# Design review: a minibinder for an archaeal nucleotidyltransferase domain

The starting design was a 65-residue minibinder that lay against an exposed strand of its target, an archaeal polymerase beta nucleotidyltransferase domain-containing protein. All structures and outcomes here were computed, and none was measured in a laboratory.

Target sequence: MEENSLKDLNEEYAALLKEYLEKVKNRVTGVLLFGSVARREELPFPQSDIDMIVVAKDLPSDFFQRAELVRKIENCPSLLQSIWMTEEEFISQFKAGAGYLLDAIHEGKIIYDRGFLRKIIPQAKHELEVKGIRRVGSAWVRPVKD

Starting binder sequence: MKKVLTKEELLEVLKDHFPEFTFMINDGLNSLEGWVDESKVEDVVSLIESYEQEDPNLRYMIYLR

The two are predicted to dock like this:
Amino acid sequence: MEENSLKDLNEEYAALLKEYLEKVKNRVTGVLLFGSVARREELPFPQSDIDMIVVAKDLPSDFFQRAELVRKIENCPSLLQSIWMTEEEFISQFKAGAGYLLDAIHEGKIIYDRGFLRKIIPQAKHELEVKGIRRVGSAWVRPVKD
Amino acid sequence: MKKVLTKEELLEVLKDHFPEFTFMINDGLNSLEGWVDESKVEDVVSLIESYEQEDPNLRYMIYLR
């Protein structure tokens, strides 16, 4: 099942995202848009970057091999700022409290999904809520463990 | 029009203004981290937001003490 929720975005950014999704949809299990474009706070096209988390089941573990593979799949303008990770890496980065991923979970828009994101995002949001981790302005605020 | 700071400059601003709290840069996560009293969280965030960051990918993590 594909999700396509681009209609609520700025038209010019959405058009570029539509092209991008056609290139990657057969290789990925989800794409999570975040940042100013997802928040509808973008500058006029093309002044804002398009920030995305791109999730796949399988990626080279070697940084340079992964970067080369991703470049060949995407073949896209530098305006598109993607972070590619496996499903396991998504979970690991969330558990580590990576700020960009917390932002993406908080504000992000699922623009493509094969099932992973619609399952994991609600679970992640619930975990943040239970742990008292919240957003205050531009910062993440969390209780001290002890 | 906001003044642009590096993350190191912002760190020093926070240390100067809130000497009672601890702040550090976590290079691994590209985050500026602070251990702050609940009652002062909004003051800390307001000071952060009064500047622009040279690195737009810098993230802010506040731990309540």

The binder's third strand paired with the target's strand, with Y60, I62 and L64 making backbone hydrogen bonds to target W140, R142 and V144. Binder M61 and Y63 rested on target W140 and R142, respectively. At the start of that strand, binder R59 lay against target G99 and Y100 and formed a salt bridge with D103. Nearby, binder loop residue L29 touched target A98.

The binder's second helix ran alongside. Its E38 formed a salt bridge with target R134, V41 and V45 covered target V136, and E49 hydrogen-bonded to target S138.

Each round applied substitutions to the best design so far, called the reference, and was judged against it.

## 1. V41Y+Y60H

With V41Y+Y60H, predicted affinity for the target fell sharply. In the second helix, Y41 kept valine's contacts with target V136 and V141 and added a hydrogen bond to R134. On the pairing strand, H60 traded packing against target S138 for a hydrogen bond to it.

Meanwhile, binder E38 lost its salt bridge to target R134, E49 lost its bond to the S138 side chain, and L29 left target A98. The new polar groups may have displaced existing partners, although neither substitution could be blamed individually. The starting design remained the reference.

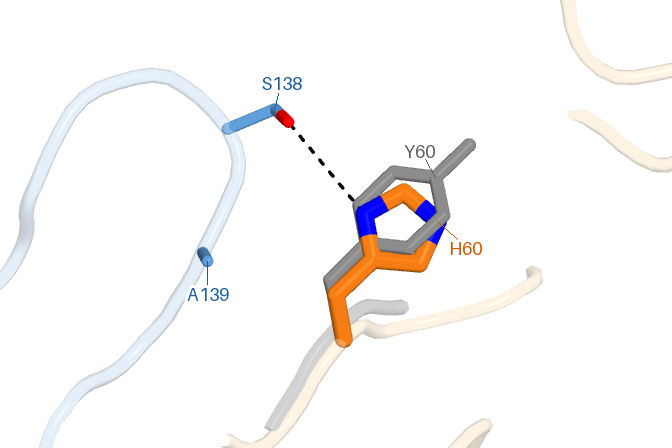
Y60H beside target S138 and A139, with the old side chain in gray, the new one in orange and target residues in blue. Throughout, dashed lines are the polar contacts of just the one model drawn; the text follows the consensus of the predictions, so the two can differ.

## 2. E49K

The modelled grip of the E49K variant on the target loosened. Glutamate had hydrogen-bonded from the second helix to both the backbone and side chain of target S138, whereas lysine made no lasting contact. A carboxylate can accept hydrogen bonds and lysine's ammonium group cannot, so this target loop probably needed an acceptor. E49 was retained.

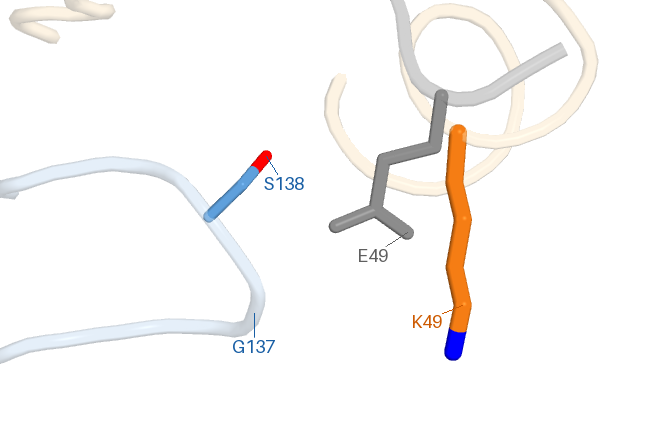
E49K with target G137 and S138.

## 3. L64I

L64I moved predicted binding essentially nowhere. Near the end of the pairing strand, isoleucine preserved the backbone bonds to target R142 and V144 and the contact with V141, but gave up leucine's contact with P143. Covering that proline appeared to matter little. The reference was unchanged.

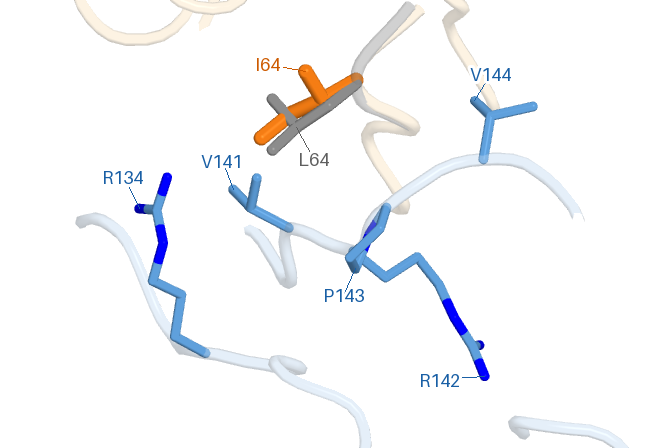
L64I among target R134, V141, R142, P143 and V144.

## 4. M61I

Edited by M61I, the binder was expected to hold the target about as strongly. Methionine had rested on target W140, while the shorter, branched isoleucine leaned on R142 instead. Both the indole ring and arginine's carbon stem offer nonpolar surface, which may have made the exchange an even one. M61 stayed.

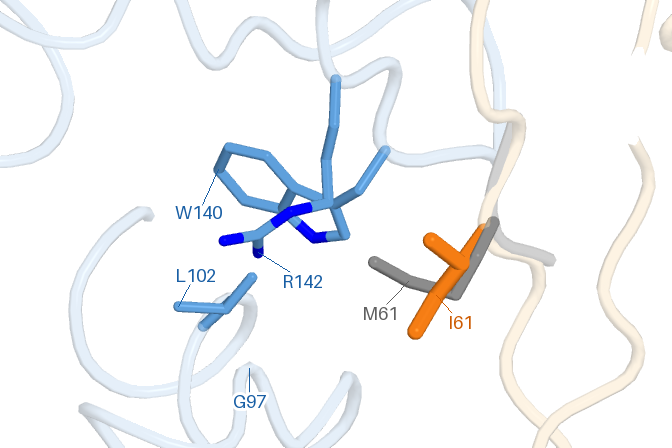
M61I with target G97, L102, W140 and R142.

## 5. R59L

The model estimated that R59L diminished binding. Leucine still lay against target G99 and Y100 and touched D103, but an uncharged side chain could not replace arginine's salt bridge to that aspartate. Binder L29 also lost target A98. The charge pair probably helped fasten this end of the strand to the target's helix, and R59 was kept.

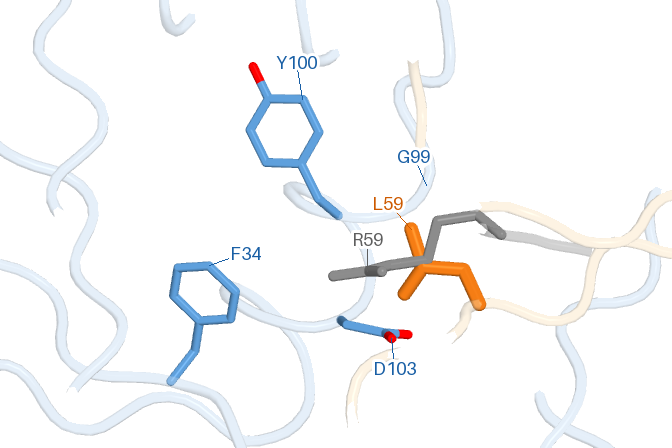
R59L near target F34, G99, Y100 and D103.

## 6. V41I

For V41I, the prediction was that binding held. Isoleucine covered target V136 and V141 just as valine had. This hydrophobic patch seemed to have room for an extra carbon without rewarding it, so the reference kept V41.

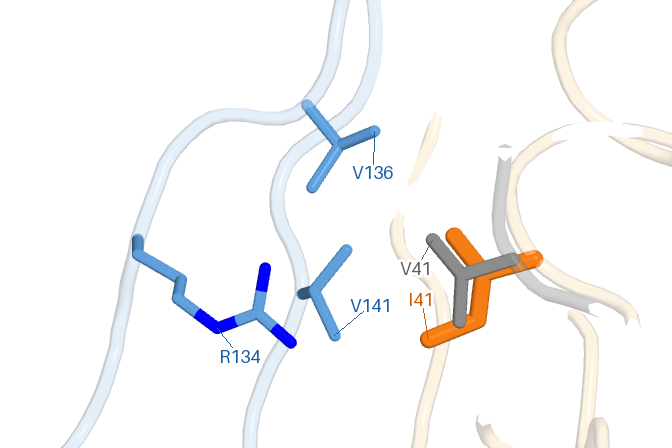
V41I facing target R134, V136 and V141.

## 7. E49Q+Y60M

With E49Q+Y60M, computed affinity stayed about where it was. Q49 reproduced glutamate's hydrogen bonds to target S138. M60 lost tyrosine's contact with that serine but kept target A139 and the backbone bond to W140, and binder R59 settled more closely on target D103.

Because glutamine's amide also accepts hydrogen bonds, the result suggested that position 49 did not require a negative charge, though the paired substitutions could have offset each other. Neither was carried forward.

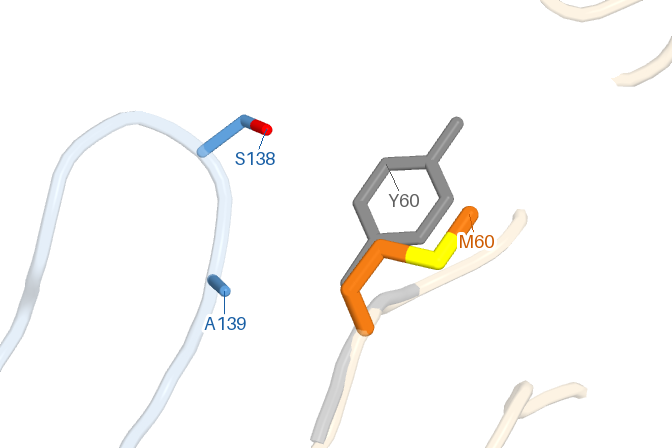
Y60M beside target S138 and A139.

## 8. L64F+R65M

The predicted grip of the L64F+R65M variant neither tightened nor loosened appreciably. At the strand's end, F64 added target R142 to leucine's contacts, and M65 rested on target V144, which arginine had only grazed.

Elsewhere, binder E38 lost its salt bridge to target R134, V41 left target V136, and I62 left target A139. Added bulk at the terminus may simply have redistributed contact across the interface. The reference stood.

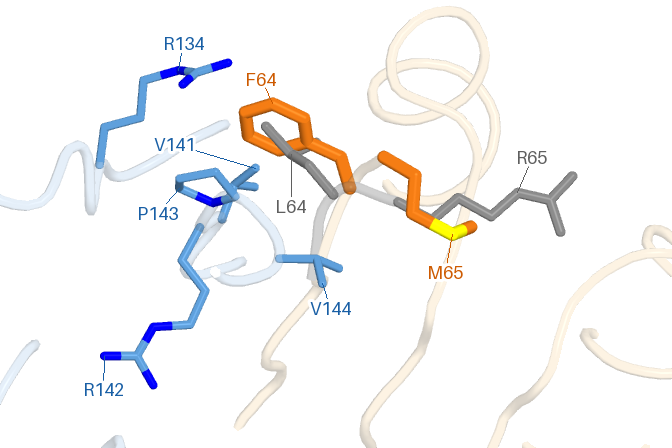
L64F+R65M with target R134, V141, R142, P143 and V144.

## 9. Y63H

Y63H pushed predicted binding upward. Tyrosine on the pairing strand had spanned target R142 and V144, whereas histidine touched only R142. The contacts did not explain the gain, although a less bulky side chain may have been easier to seat there. The Y63H design became the reference.

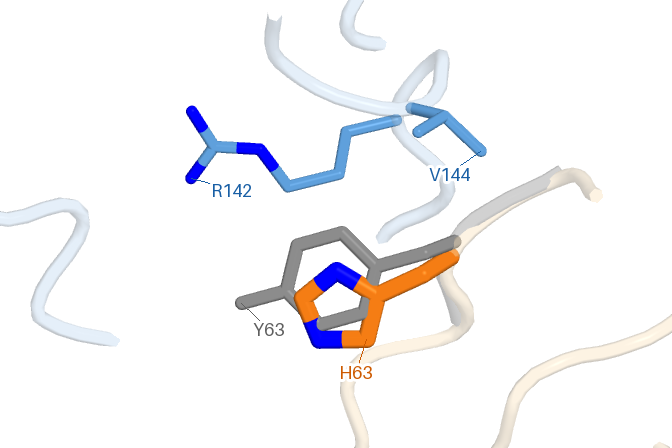
Y63H against target R142 and V144.

## 10. S31Q+E49D

Edited by S31Q+E49D, the binder was predicted to bind more strongly. On the second strand, serine had made no stable contact, but the longer Q31 reached the backbone of target G97 and G99 and hydrogen-bonded there. Glycines leave their backbone accessible, which suits an amide side chain. D49 kept the hydrogen bonds to target S138 while shedding glutamate's packing against it.

Binder V45 also gained target G137, and M61 gained target G97. Either the new backbone bonds or the shorter acid could have helped, and their effects were not separated. Both substitutions entered the reference.

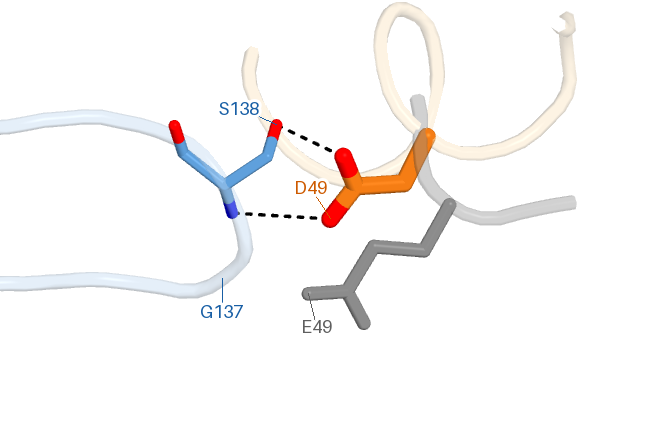
E49D with target G137 and S138.

## 11. V41N

The model estimated that V41N made little difference to binding. In this reference, valine touched only target V141, and asparagine did the same. Binder V45, I62 and L64 lost contacts with target G137, A139 and R142, respectively, at no evident cost. Tolerance of a polar amide suggested that position 41 was not a critical hydrophobic anchor. V41 remained.

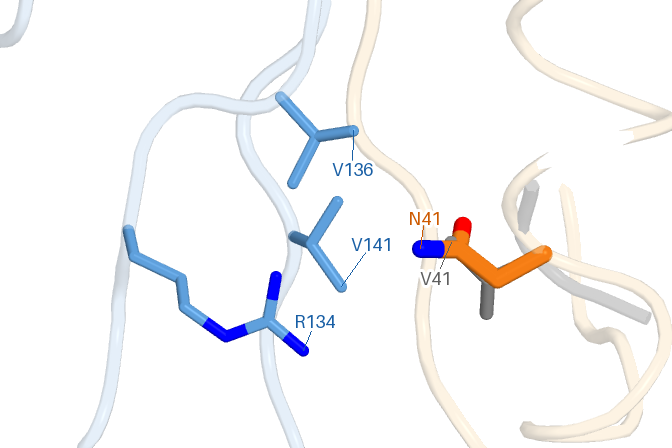
V41N facing target R134, V136 and V141.

## 12. M61Y

For M61Y, computed binding held steady. Methionine by then touched target G97, W140 and R142, and tyrosine kept these while extending to L102. As with isoleucine earlier, a different footprint brought no clear advantage, implying that this site accepted varied nonpolar or aromatic shapes. The substitution was not adopted.

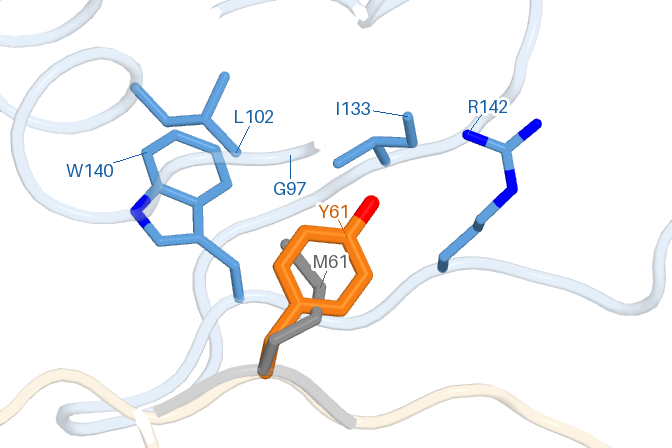
M61Y among target G97, L102, I133, W140 and R142.

## 13. V41I

With V41I on the updated reference, predicted affinity again stayed put. Isoleucine kept target V141 and recovered the contact with V136 that valine no longer made. Even so, covering more of this patch seemed to add little, and the reference did not change.

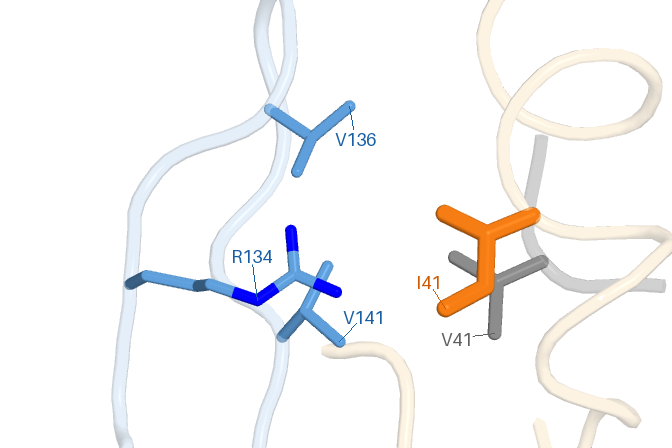
V41I beside target R134, V136 and V141.

## 14. Y60M

The modelled grip of the Y60M variant was about that of the reference. Now substituted alone, methionine again dropped the contact with target S138 while keeping A139 and the backbone bond to W140. The aromatic ring therefore appeared dispensable as long as the strand pairing persisted. Y60 was retained.

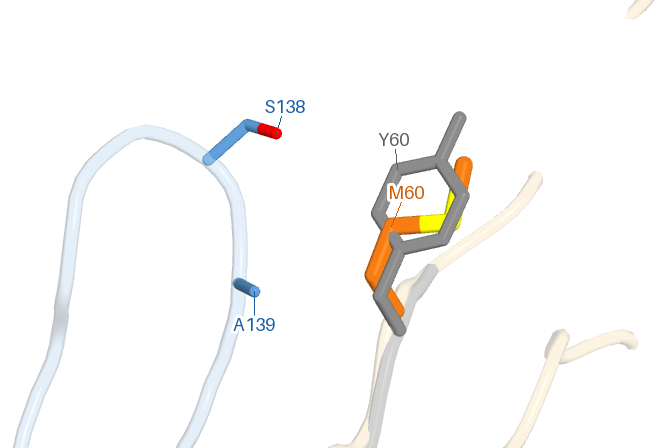
Y60M with target S138 and A139.

## 15. L64T

L64T moved predicted binding upward. Threonine gave up leucine's side-chain contacts with target V141, R142 and P143, leaving the backbone bonds to R142 and V144. Binder H63 gained target V144, while V45 and I62 lost target G137 and A139.

These contacts offered no clear explanation. Threonine favors strand conformations, but so does isoleucine, which had brought no gain in the starting design. Its smaller size or polar hydroxyl may have better suited the end of the sheet. The L64T design became the reference.

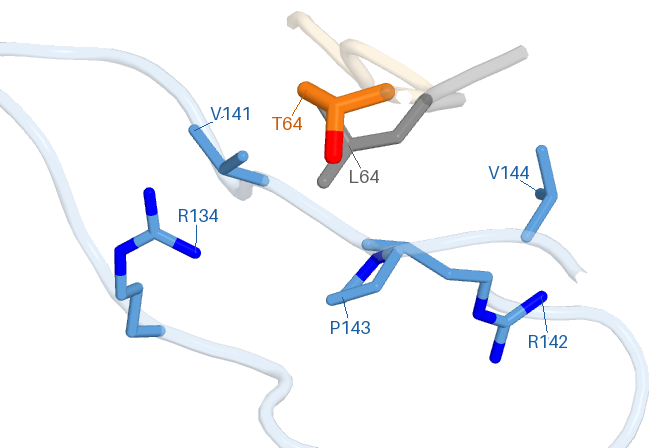
L64T near target R134, V141, R142, P143 and V144.

## 16. R59I

Edited by R59I, the binder was expected to bind much less strongly. Isoleucine stayed on target G99 and Y100 but lost D103 altogether. Binder L29 left target A98, Q31 lost its hydrogen bond to target G97, and M61 also left G97. New contacts from M61 and H63 to target R142 did not compensate.

Together with R59L, this suggested that arginine both paired with the aspartate and held neighboring binder residues against the target's loop. The reference kept R59.

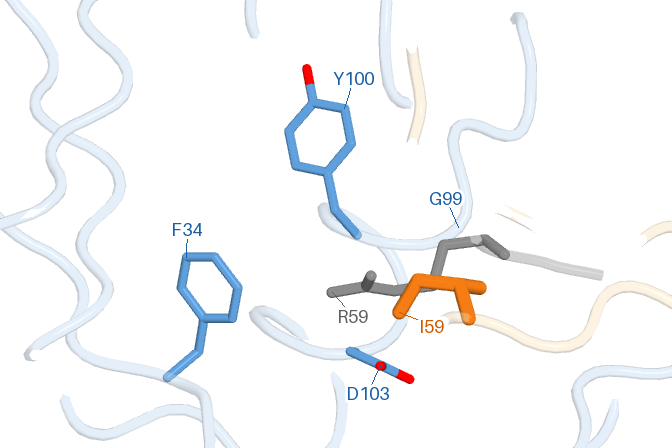
R59I with target F34, G99, Y100 and D103.

## 17. H63M

The model estimated that H63M left binding about the same. Methionine rested on target V144 as histidine had. The earlier gain at this position therefore probably did not depend on histidine's particular chemistry, and may have come from removing tyrosine. H63 stayed.

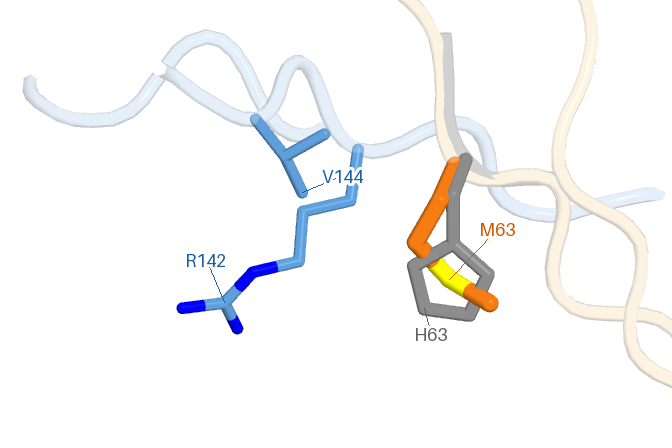
H63M beside target R142 and V144.

## The resulting design

The best design was the reference established in round 15, carrying S31Q+E49D+Y63H+L64T. It was predicted to bind far better than the starting design, and its interface was modelled with confidence.

Final binder sequence: MKKVLTKEELLEVLKDHFPEFTFMINDGLNQLEGWVDESKVEDVVSLIDSYEQEDPNLRYMIHTR

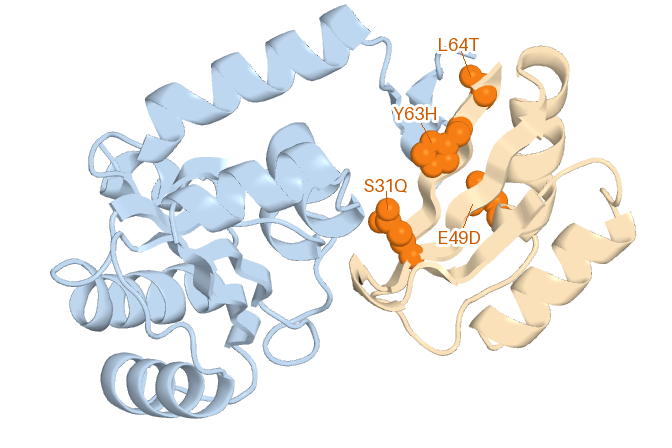
The final complex, with the target in pale blue, the binder in pale orange and side chains that differ from the start as orange spheres.

## What this target wants from a binder

The predictions favored a binder strand paired, through the backbone of positions 60, 62 and 64, with target W140, R142 and V144. The clearest side-chain preference was arginine at binder position 59, facing target D103. Position 49 favored a hydrogen-bond acceptor for target S138, with glutamate, glutamine and aspartate all maintaining those bonds. Glutamine at 31 reached the backbone of target G97 and G99, though its predicted benefit was seen only together with D49.

Toward the strand's end, the predictions favored less bulk: histidine over tyrosine at 63, with methionine about equal to histidine, and threonine over leucine at 64. Binder position 41 tolerated valine, isoleucine or asparagine, 60 tolerated tyrosine or methionine, and 61 tolerated methionine, isoleucine or tyrosine. Extra hydrophobic contact at 41 or 61 brought no computed advantage.

The predictions argued against aliphatic replacements for R59, lysine at 49 and the V41Y+Y60H combination.